The target is a TfoX N-terminal domain-containing protein from Alphaproteobacteria.

Target sequence: MDDAAIQDLFEGIGQVRTRRMFSGCGVFVGDACFALALRGELYLKVDAASEALFRAAGSTPFTYSRQGREVSLAFWRLPDEALDEPDAAARWGRIALDAARRAKAAKHKPARRPAGRVSAGRASRR

Starting nanobody, numbered sequentially along the chain: EVQLVESGGGVVQPGGSLRLSCVASRIDFRLRMMAWYRQTPGNQRDWLATISSRGRARYADSVKGRFTVSRDNAKNTVYLQMNSLRPEDTALYYCRDLFGDYWGQGTLVTVSS

A model of the two together, with the target as the first chain:
Amino acid sequence: MDDAAIQDLFEGIGQVRTRRMFSGCGVFVGDACFALALRGELYLKVDAASEALFRAAGSTPFTYSRQGREVSLAFWRLPDEALDEPDAAARWGRIALDAARRAKAAKHKPARRPAGRVSAGRASRR
Amino acid sequence: EVQLVESGGGVVQPGGSLRLSCVASRIDFRLRMMAWYRQTPGNQRDWLATISSRGRARYADSVKGRFTVSRDNAKNTVYLQMNSLRPEDTALYYCRDLFGDYWGQGTLVTVSS
């Protein structure tokens, strides 16, 4: 069930959907969760390819305490410009969607092999 | 224990105006993206307007040009100025902390001659 306000925020990246998740809400394009709404804020999916961009924008990862340790998710706070500029929302959302898609692709890759697992010549992509 | 309280609803003739208020408590209001929705007897809540923490507003096409959202962070309040009201604007109006789970209880607007 899509929230029209969230769809409007991300209109530049396609049809988004929202779904309740354990402590908040996930934001999806297809089956890729590219954002989380947690504690009244929006966090975007980040991976190694995009982390430097989020850090340069002043974003930080969502963190929480577990058993006395601070744990960080691979979701970083939406840069403030994205709330005020539709083109910025599309750019940051697409970066996050790409990271979410890379993460899903990594889960479904065949096990890395020298030979014999799948057709020859298959290679990992980043 | 976050509370959002809407007020300012009432009965108004077509072409009239109303200003709704939503007072927030127990959140850091300055950091929140706030939104207005309405619900008609058909039982869907429709998004109307969103205002960012810095005051940038966005509007649904159905109300663009007639409604204006604004905020006063010193009063923890978001407003909806509704002009050129029409009978189809009759609804229960809600404010929302957009990325949180917090809604107000709503304020009723009736546009009737």

The structures and binding effects described here come from computation rather than measurement.

## Candidate 1

What happens when the nanobody takes S52I in CDR2 and R96G in CDR3?

Prediction: Binding is much weaker, and the complex cannot be modelled reliably. In the starting design, Ser52 rests against target Leu83 and hydrogen-bonds to Asp84, while Arg96 forms a salt bridge with target Asp3. Neither replacement side chain can make those polar contacts.

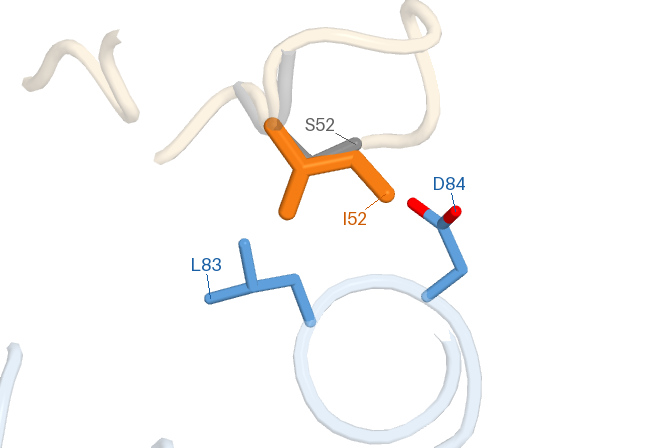
S52I on the earlier pose near Leu83 and Asp84, with the old side chain gray, the new one orange and target residues blue. Dashes in these pictures mark polar contacts in a single prediction; some don't hold up in repeat predictions, and the text doesn't count them.

## Candidate 2

How does the CDR3 pair R96K and F99V fare?

Prediction: Binding drops sharply, with no dependable pose. The binder's Phe99 nestles among target Leu9, Ala37, Gly40, Glu41 and Leu42, a space valine may be too small to fill. Lysine keeps Arg96's charge but may meet target Asp3 differently.

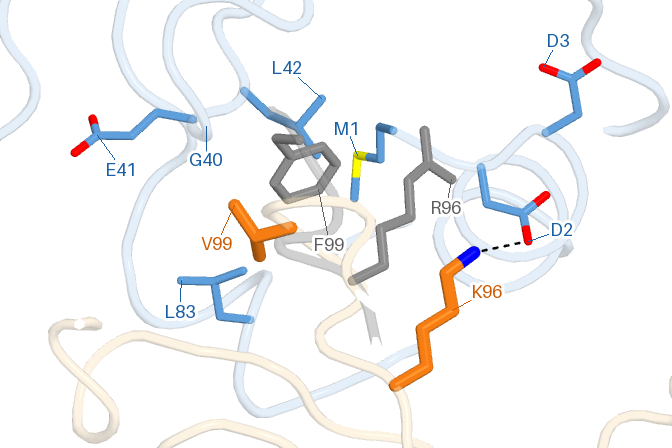
F99V and R96K with target residues including Asp3, Gly40 and Leu42.

## Candidate 3

What do S52R and F99K do together?

Prediction: They greatly reduce binding and leave the pose uncertain. Lysine would bring a charge into Phe99's largely nonpolar site, which is usually costly. Arginine may also crowd target Leu83 and Asp84 where the small serine fits.

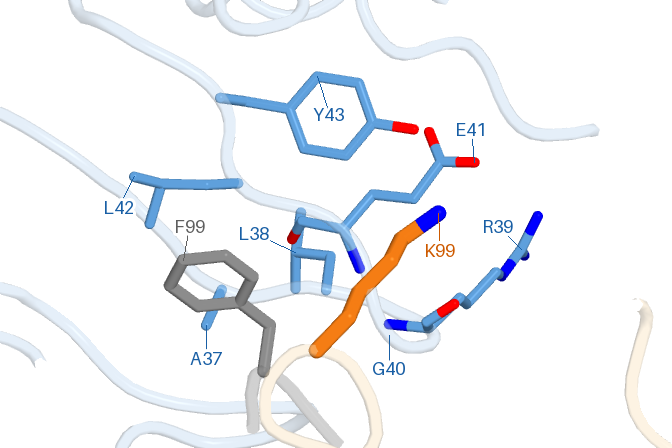
F99K on the earlier pose, beside target Ala37 through Tyr43.

## Candidate 4

What about R32G in CDR1 with F99Y?

Prediction: Binding is far weaker, and no convincing complex emerges. The binder's Arg32 only grazes target Arg39 and Gly40, so direct contacts say little about its loss. Tyrosine keeps Phe99's ring but adds a hydroxyl that its greasy surroundings may not accommodate.

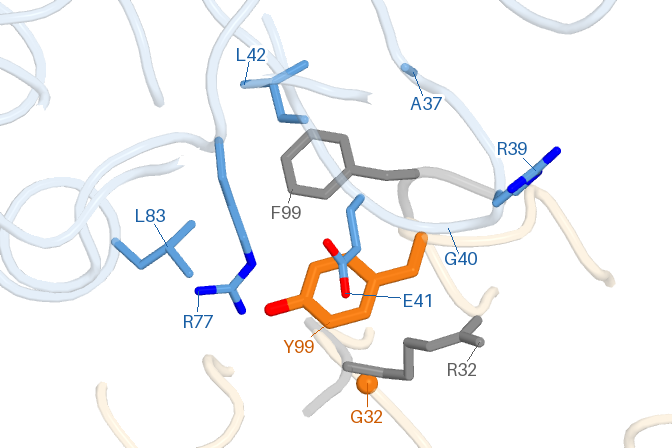
F99Y and R32G on the earlier pose, near target Arg39, Gly40 and Leu42.

## Candidate 5

How does the design respond to R32S and R96N?

Prediction: Binding falls steeply, with the nanobody's placement in doubt. Neutral asparagine cannot replace Arg96's salt bridge to target Asp3. Losing both arginines also removes positive charge facing an acidic surface, which may contribute.

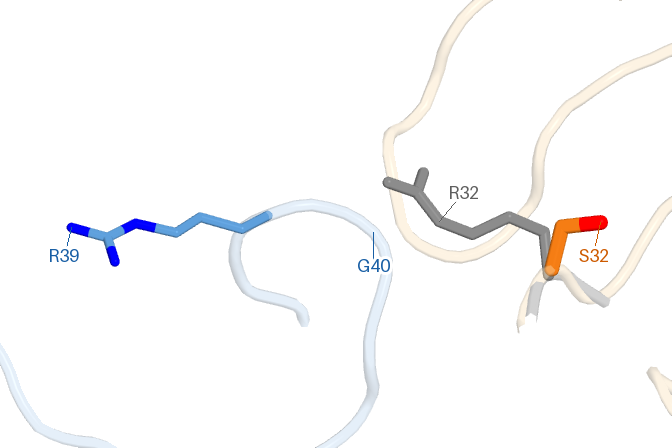
R32S on the earlier pose, near target Arg39 and Gly40.

## Candidate 6

What follows from R58H in CDR2 and G100A in CDR3?

Prediction: Binding is greatly reduced, without a trustworthy pose. The binder's Arg58 forms salt bridges with target Asp8 and Glu11, which a shorter, mostly neutral histidine is unlikely to sustain. Gly100 only brushes target Gly40, so alanine's effect is unclear.

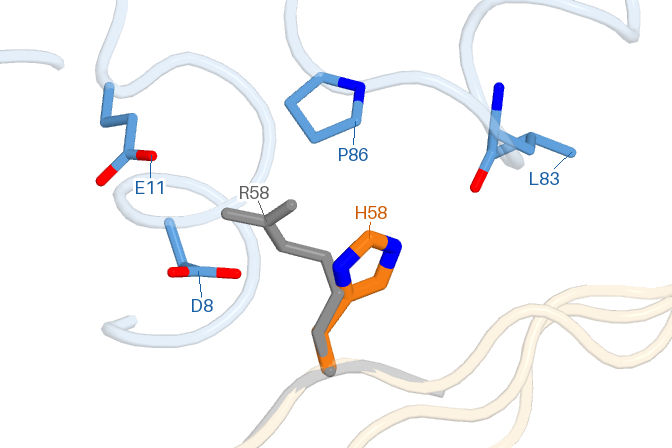
R58H on the earlier pose, near target Asp8 and Glu11.

## Candidate 7

Where does R54G in CDR2 with L98F in CDR3 lead?

Prediction: It leads to much weaker binding and an unresolved arrangement. The binder's Arg54 pairs with target Asp80 and leans on Asp84, and glycine has no side chain for either job. Phenylalanine may also be too bulky where Leu98 meets target Ala5.

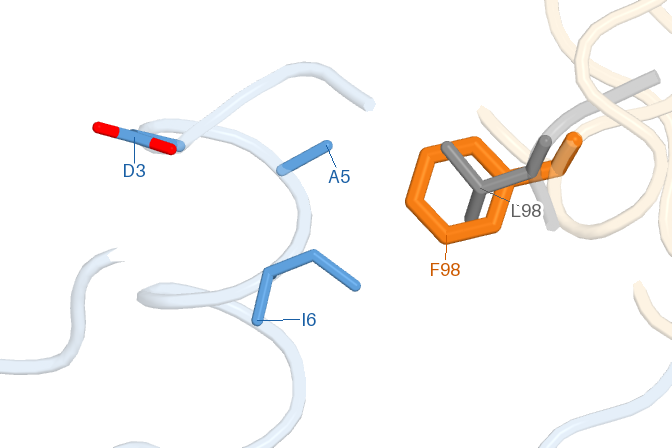
L98F with target Asp3, Ala5 and Ile6.

## Candidate 8

What is the effect of T50D and R58D in CDR2?

Prediction: Binding is far weaker, and the model settles on no reliable pose. Asp58 would face the like charges of target Asp8 and Glu11, likely turning attraction into repulsion. Replacing Thr50, which skims target Ala5, adds more negative charge nearby.

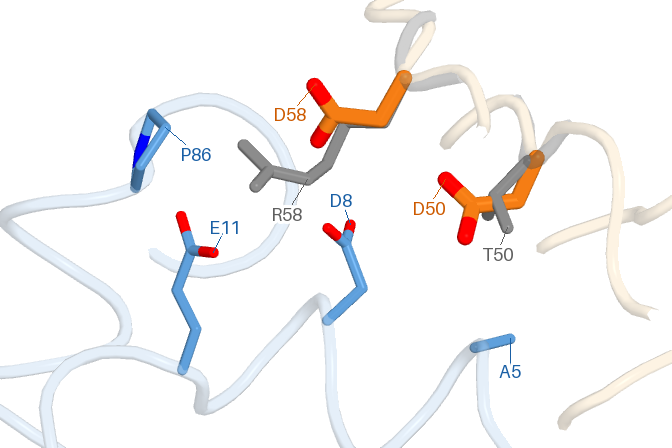
R58D and T50D on the earlier pose, near target Ala5, Asp8 and Glu11.

## Candidate 9

How does R58H fare alongside L98Y?

Prediction: Binding is heavily reduced, and the docking is uncertain. Histidine probably forfeits Arg58's salt bridges to target Asp8 and Glu11, while tyrosine brings a large ring toward target Ala5. Either could be responsible.

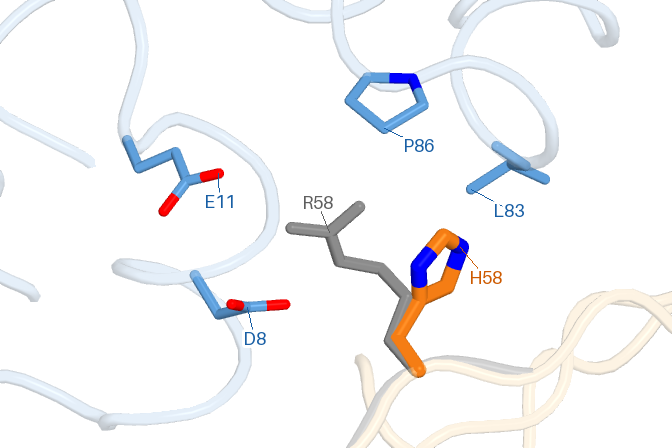
R58H on the earlier pose, with target Asp8, Glu11, Leu83 and Pro86.

## Candidate 10

What if R54M accompanies F99Y?

Prediction: Binding weakens greatly, again without a credible pose. Methionine retains much of Arg54's length but lacks the charge to pair with target Asp80. Tyr99 again brings a hydroxyl to the nonpolar site by target Leu42.

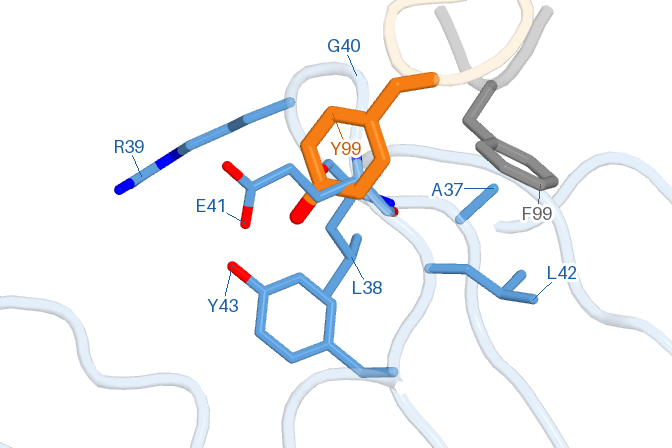
F99Y on the earlier pose, beside target Ala37 through Tyr43.

## Candidate 11

What do D97L and G100S do in CDR3?

Prediction: Binding is improved. The binder's Leu97 sits against target Gly40, which Asp97 hardly reached, and Ser100 lightly touches target Arg39 and Gly40. The binder's Arg32 also gains a salt bridge to target Glu41, perhaps because a competing negative charge is gone. Both mutations carry forward in the best design so far.

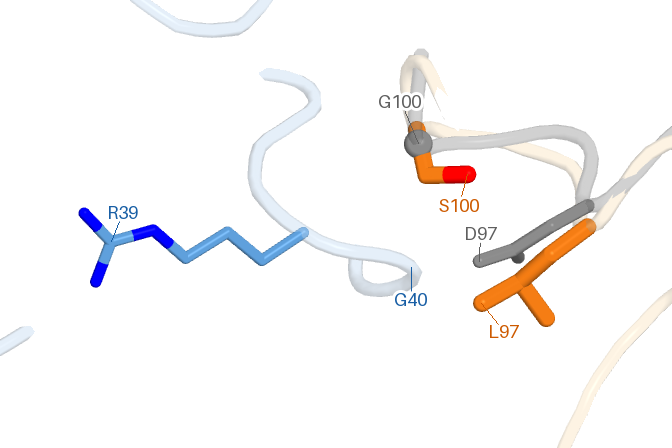
G100S and D97L with target Arg39 and Gly40.

## Candidate 12

What comes of adding R54S and D101L?

Prediction: Binding is reduced. In the best design so far, Arg54 forms a salt bridge with target Asp84, and serine offers only a hydrogen bond there. CDR3's Asp101 pairs with target Arg20, whereas leucine finds no lasting partner. Losing these charge pairs plausibly explains the decline.

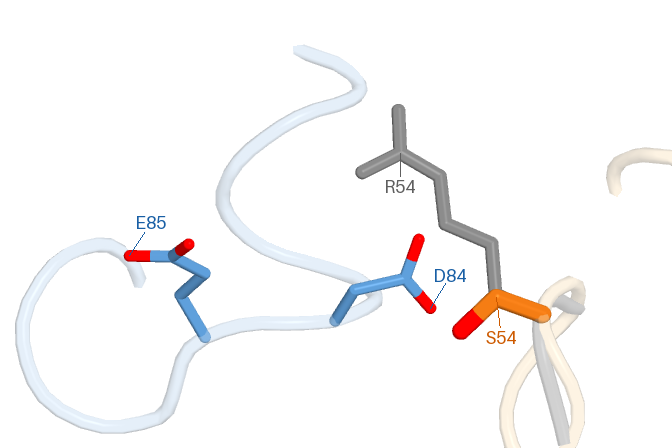
R54S with target Asp84 and Glu85.

## Candidate 13

How do L31M in CDR1 and S52G in CDR2 change things?

Prediction: Binding is much stronger. Met31 reaches target Asp80 and Leu83, where Leu31 had no consistent contact. Gly52 gives up serine's hydrogen bond to target Asp84, but the binder's backbone gains hydrogen bonds: Ser53 to the backbone of target Leu83, and Gly55 and Arg56 to Asp84. Removing the side chain may let the loop settle closer.

Although the binder's Leu98 loses contact with target Ala5, this becomes the best design so far, keeping both mutations.

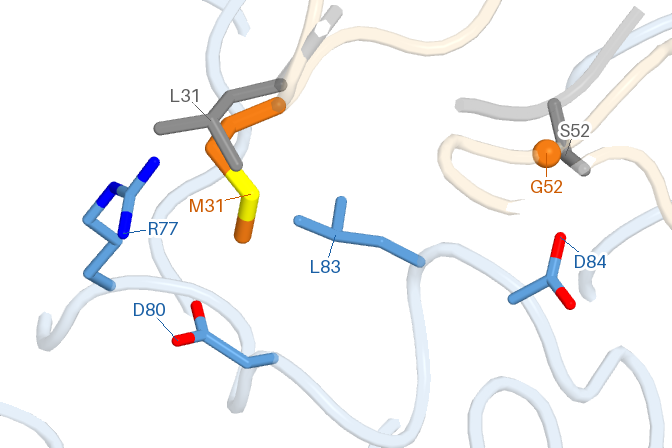
L31M and S52G with target Arg77, Asp80, Leu83 and Asp84.

## Candidate 14

What happens with A57T in CDR2 and the reversion S100G?

Prediction: Binding is greatly reduced. Ser100 now rests on target Arg39, a contact glycine loses, and the binder's Leu97 also leaves target Gly40. Neither alanine nor threonine at 57 steadily touches the target. That suggests serine supports the CDR3 loop, though an indirect effect of Thr57 remains possible.

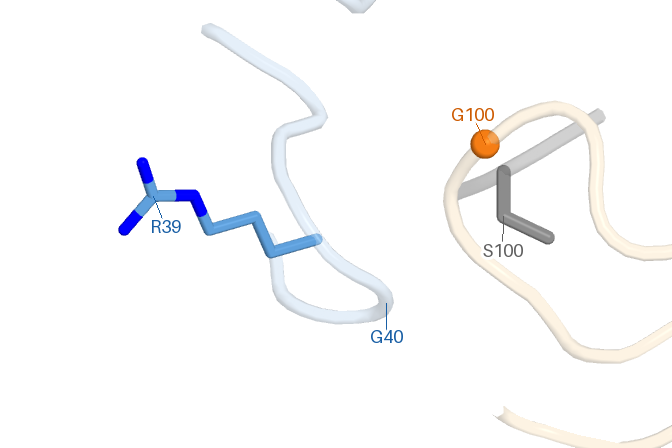
S100G with target Arg39 and Gly40.

## Candidate 15

What if G52S and S100G restore two starting residues?

Prediction: Binding is far weaker. The pose shifts, with Ser52 against target Leu83 and Gly100 out of touch with target Arg39. The binder's Met31 loses target Asp80 and Leu83, and Arg32 no longer lies against target Glu41. A new hydrogen bond from Arg58 to the backbone of target Asp8 apparently cannot compensate.

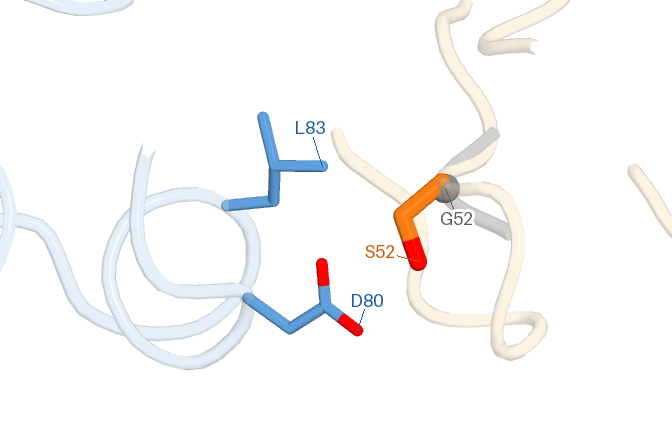
G52S near target Asp80 and Leu83, with the old binder laid onto the new pose.

## Candidate 16

How does T50W combine with F99Y?

Prediction: Binding drops substantially. Trp50 presses on target Ala5 and Asp8, where threonine only skimmed Ala5, but the framework's Trp47 loses both contacts, as if displaced. Tyr99 keeps most of phenylalanine's contacts yet loses target Leu9. The binder's Ser53 also loses its backbone hydrogen bond to target Leu83.

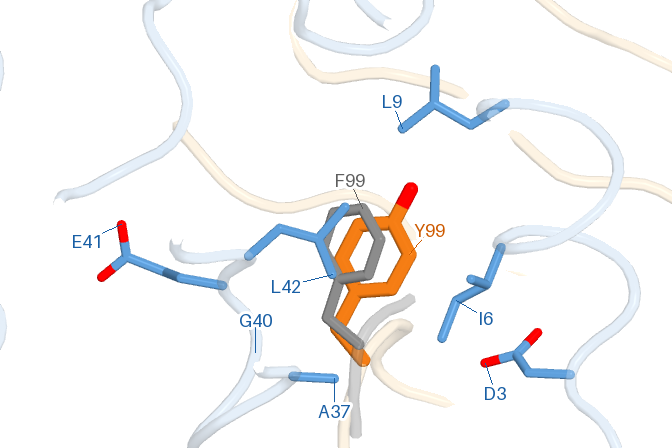
F99Y with target residues including Ile6, Leu9, Gly40 and Leu42.

## What this target wants

Candidate 13 is the best overall, carrying L31M, S52G, D97L and G100S. Its modelled interface is confident, and its predicted binding is much stronger than the starting design's.

Final sequence: EVQLVESGGGVVQPGGSLRLSCVASRIDFRMRMMAWYRQTPGNQRDWLATIGSRGRARYADSVKGRFTVSRDNAKNTVYLQMNSLRPEDTALYYCRLLFSDYWGQGTLVTVSS

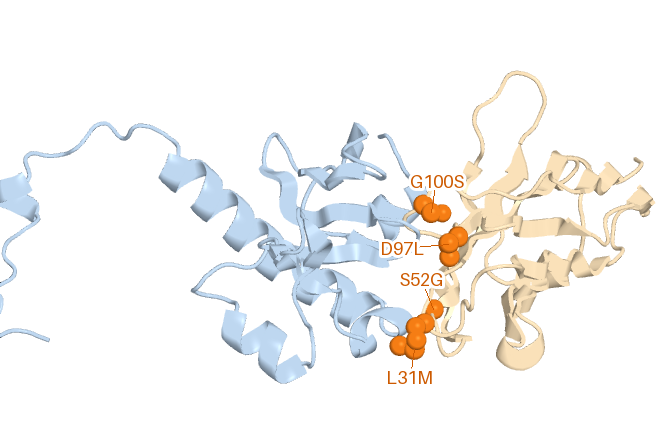
The final complex, with the target pale blue, the binder pale orange and mutated side chains as orange spheres.

The predictions favor a nonpolar core ringed by charge pairs. The binder's Phe99 fills the site around target Ile6, Leu9, Ala37 and Leu42, while Met31 and Met33 cover target Leu83 and Trp47 lies along the target helix at Ala4, Ala5 and Asp8. Binder arginines meet target acids: Arg32 with Glu41, Arg54 with Asp84, Arg58 with Asp8 and Glu11, and Arg96 with Asp3. The binder's Asp101 answers target Arg20.

They also favor a close fit of the loops, with Gly52 where the CDR2 backbone bonds to target Leu83 and Asp84, and Leu97 and Ser100 against target Gly40 and Arg39. They disfavor replacing Phe99, even with tyrosine, removing or reversing the paired charges, and adding bulk at binder positions 50, 52 or 98. Since every candidate changes two residues, each single-position preference remains an inference.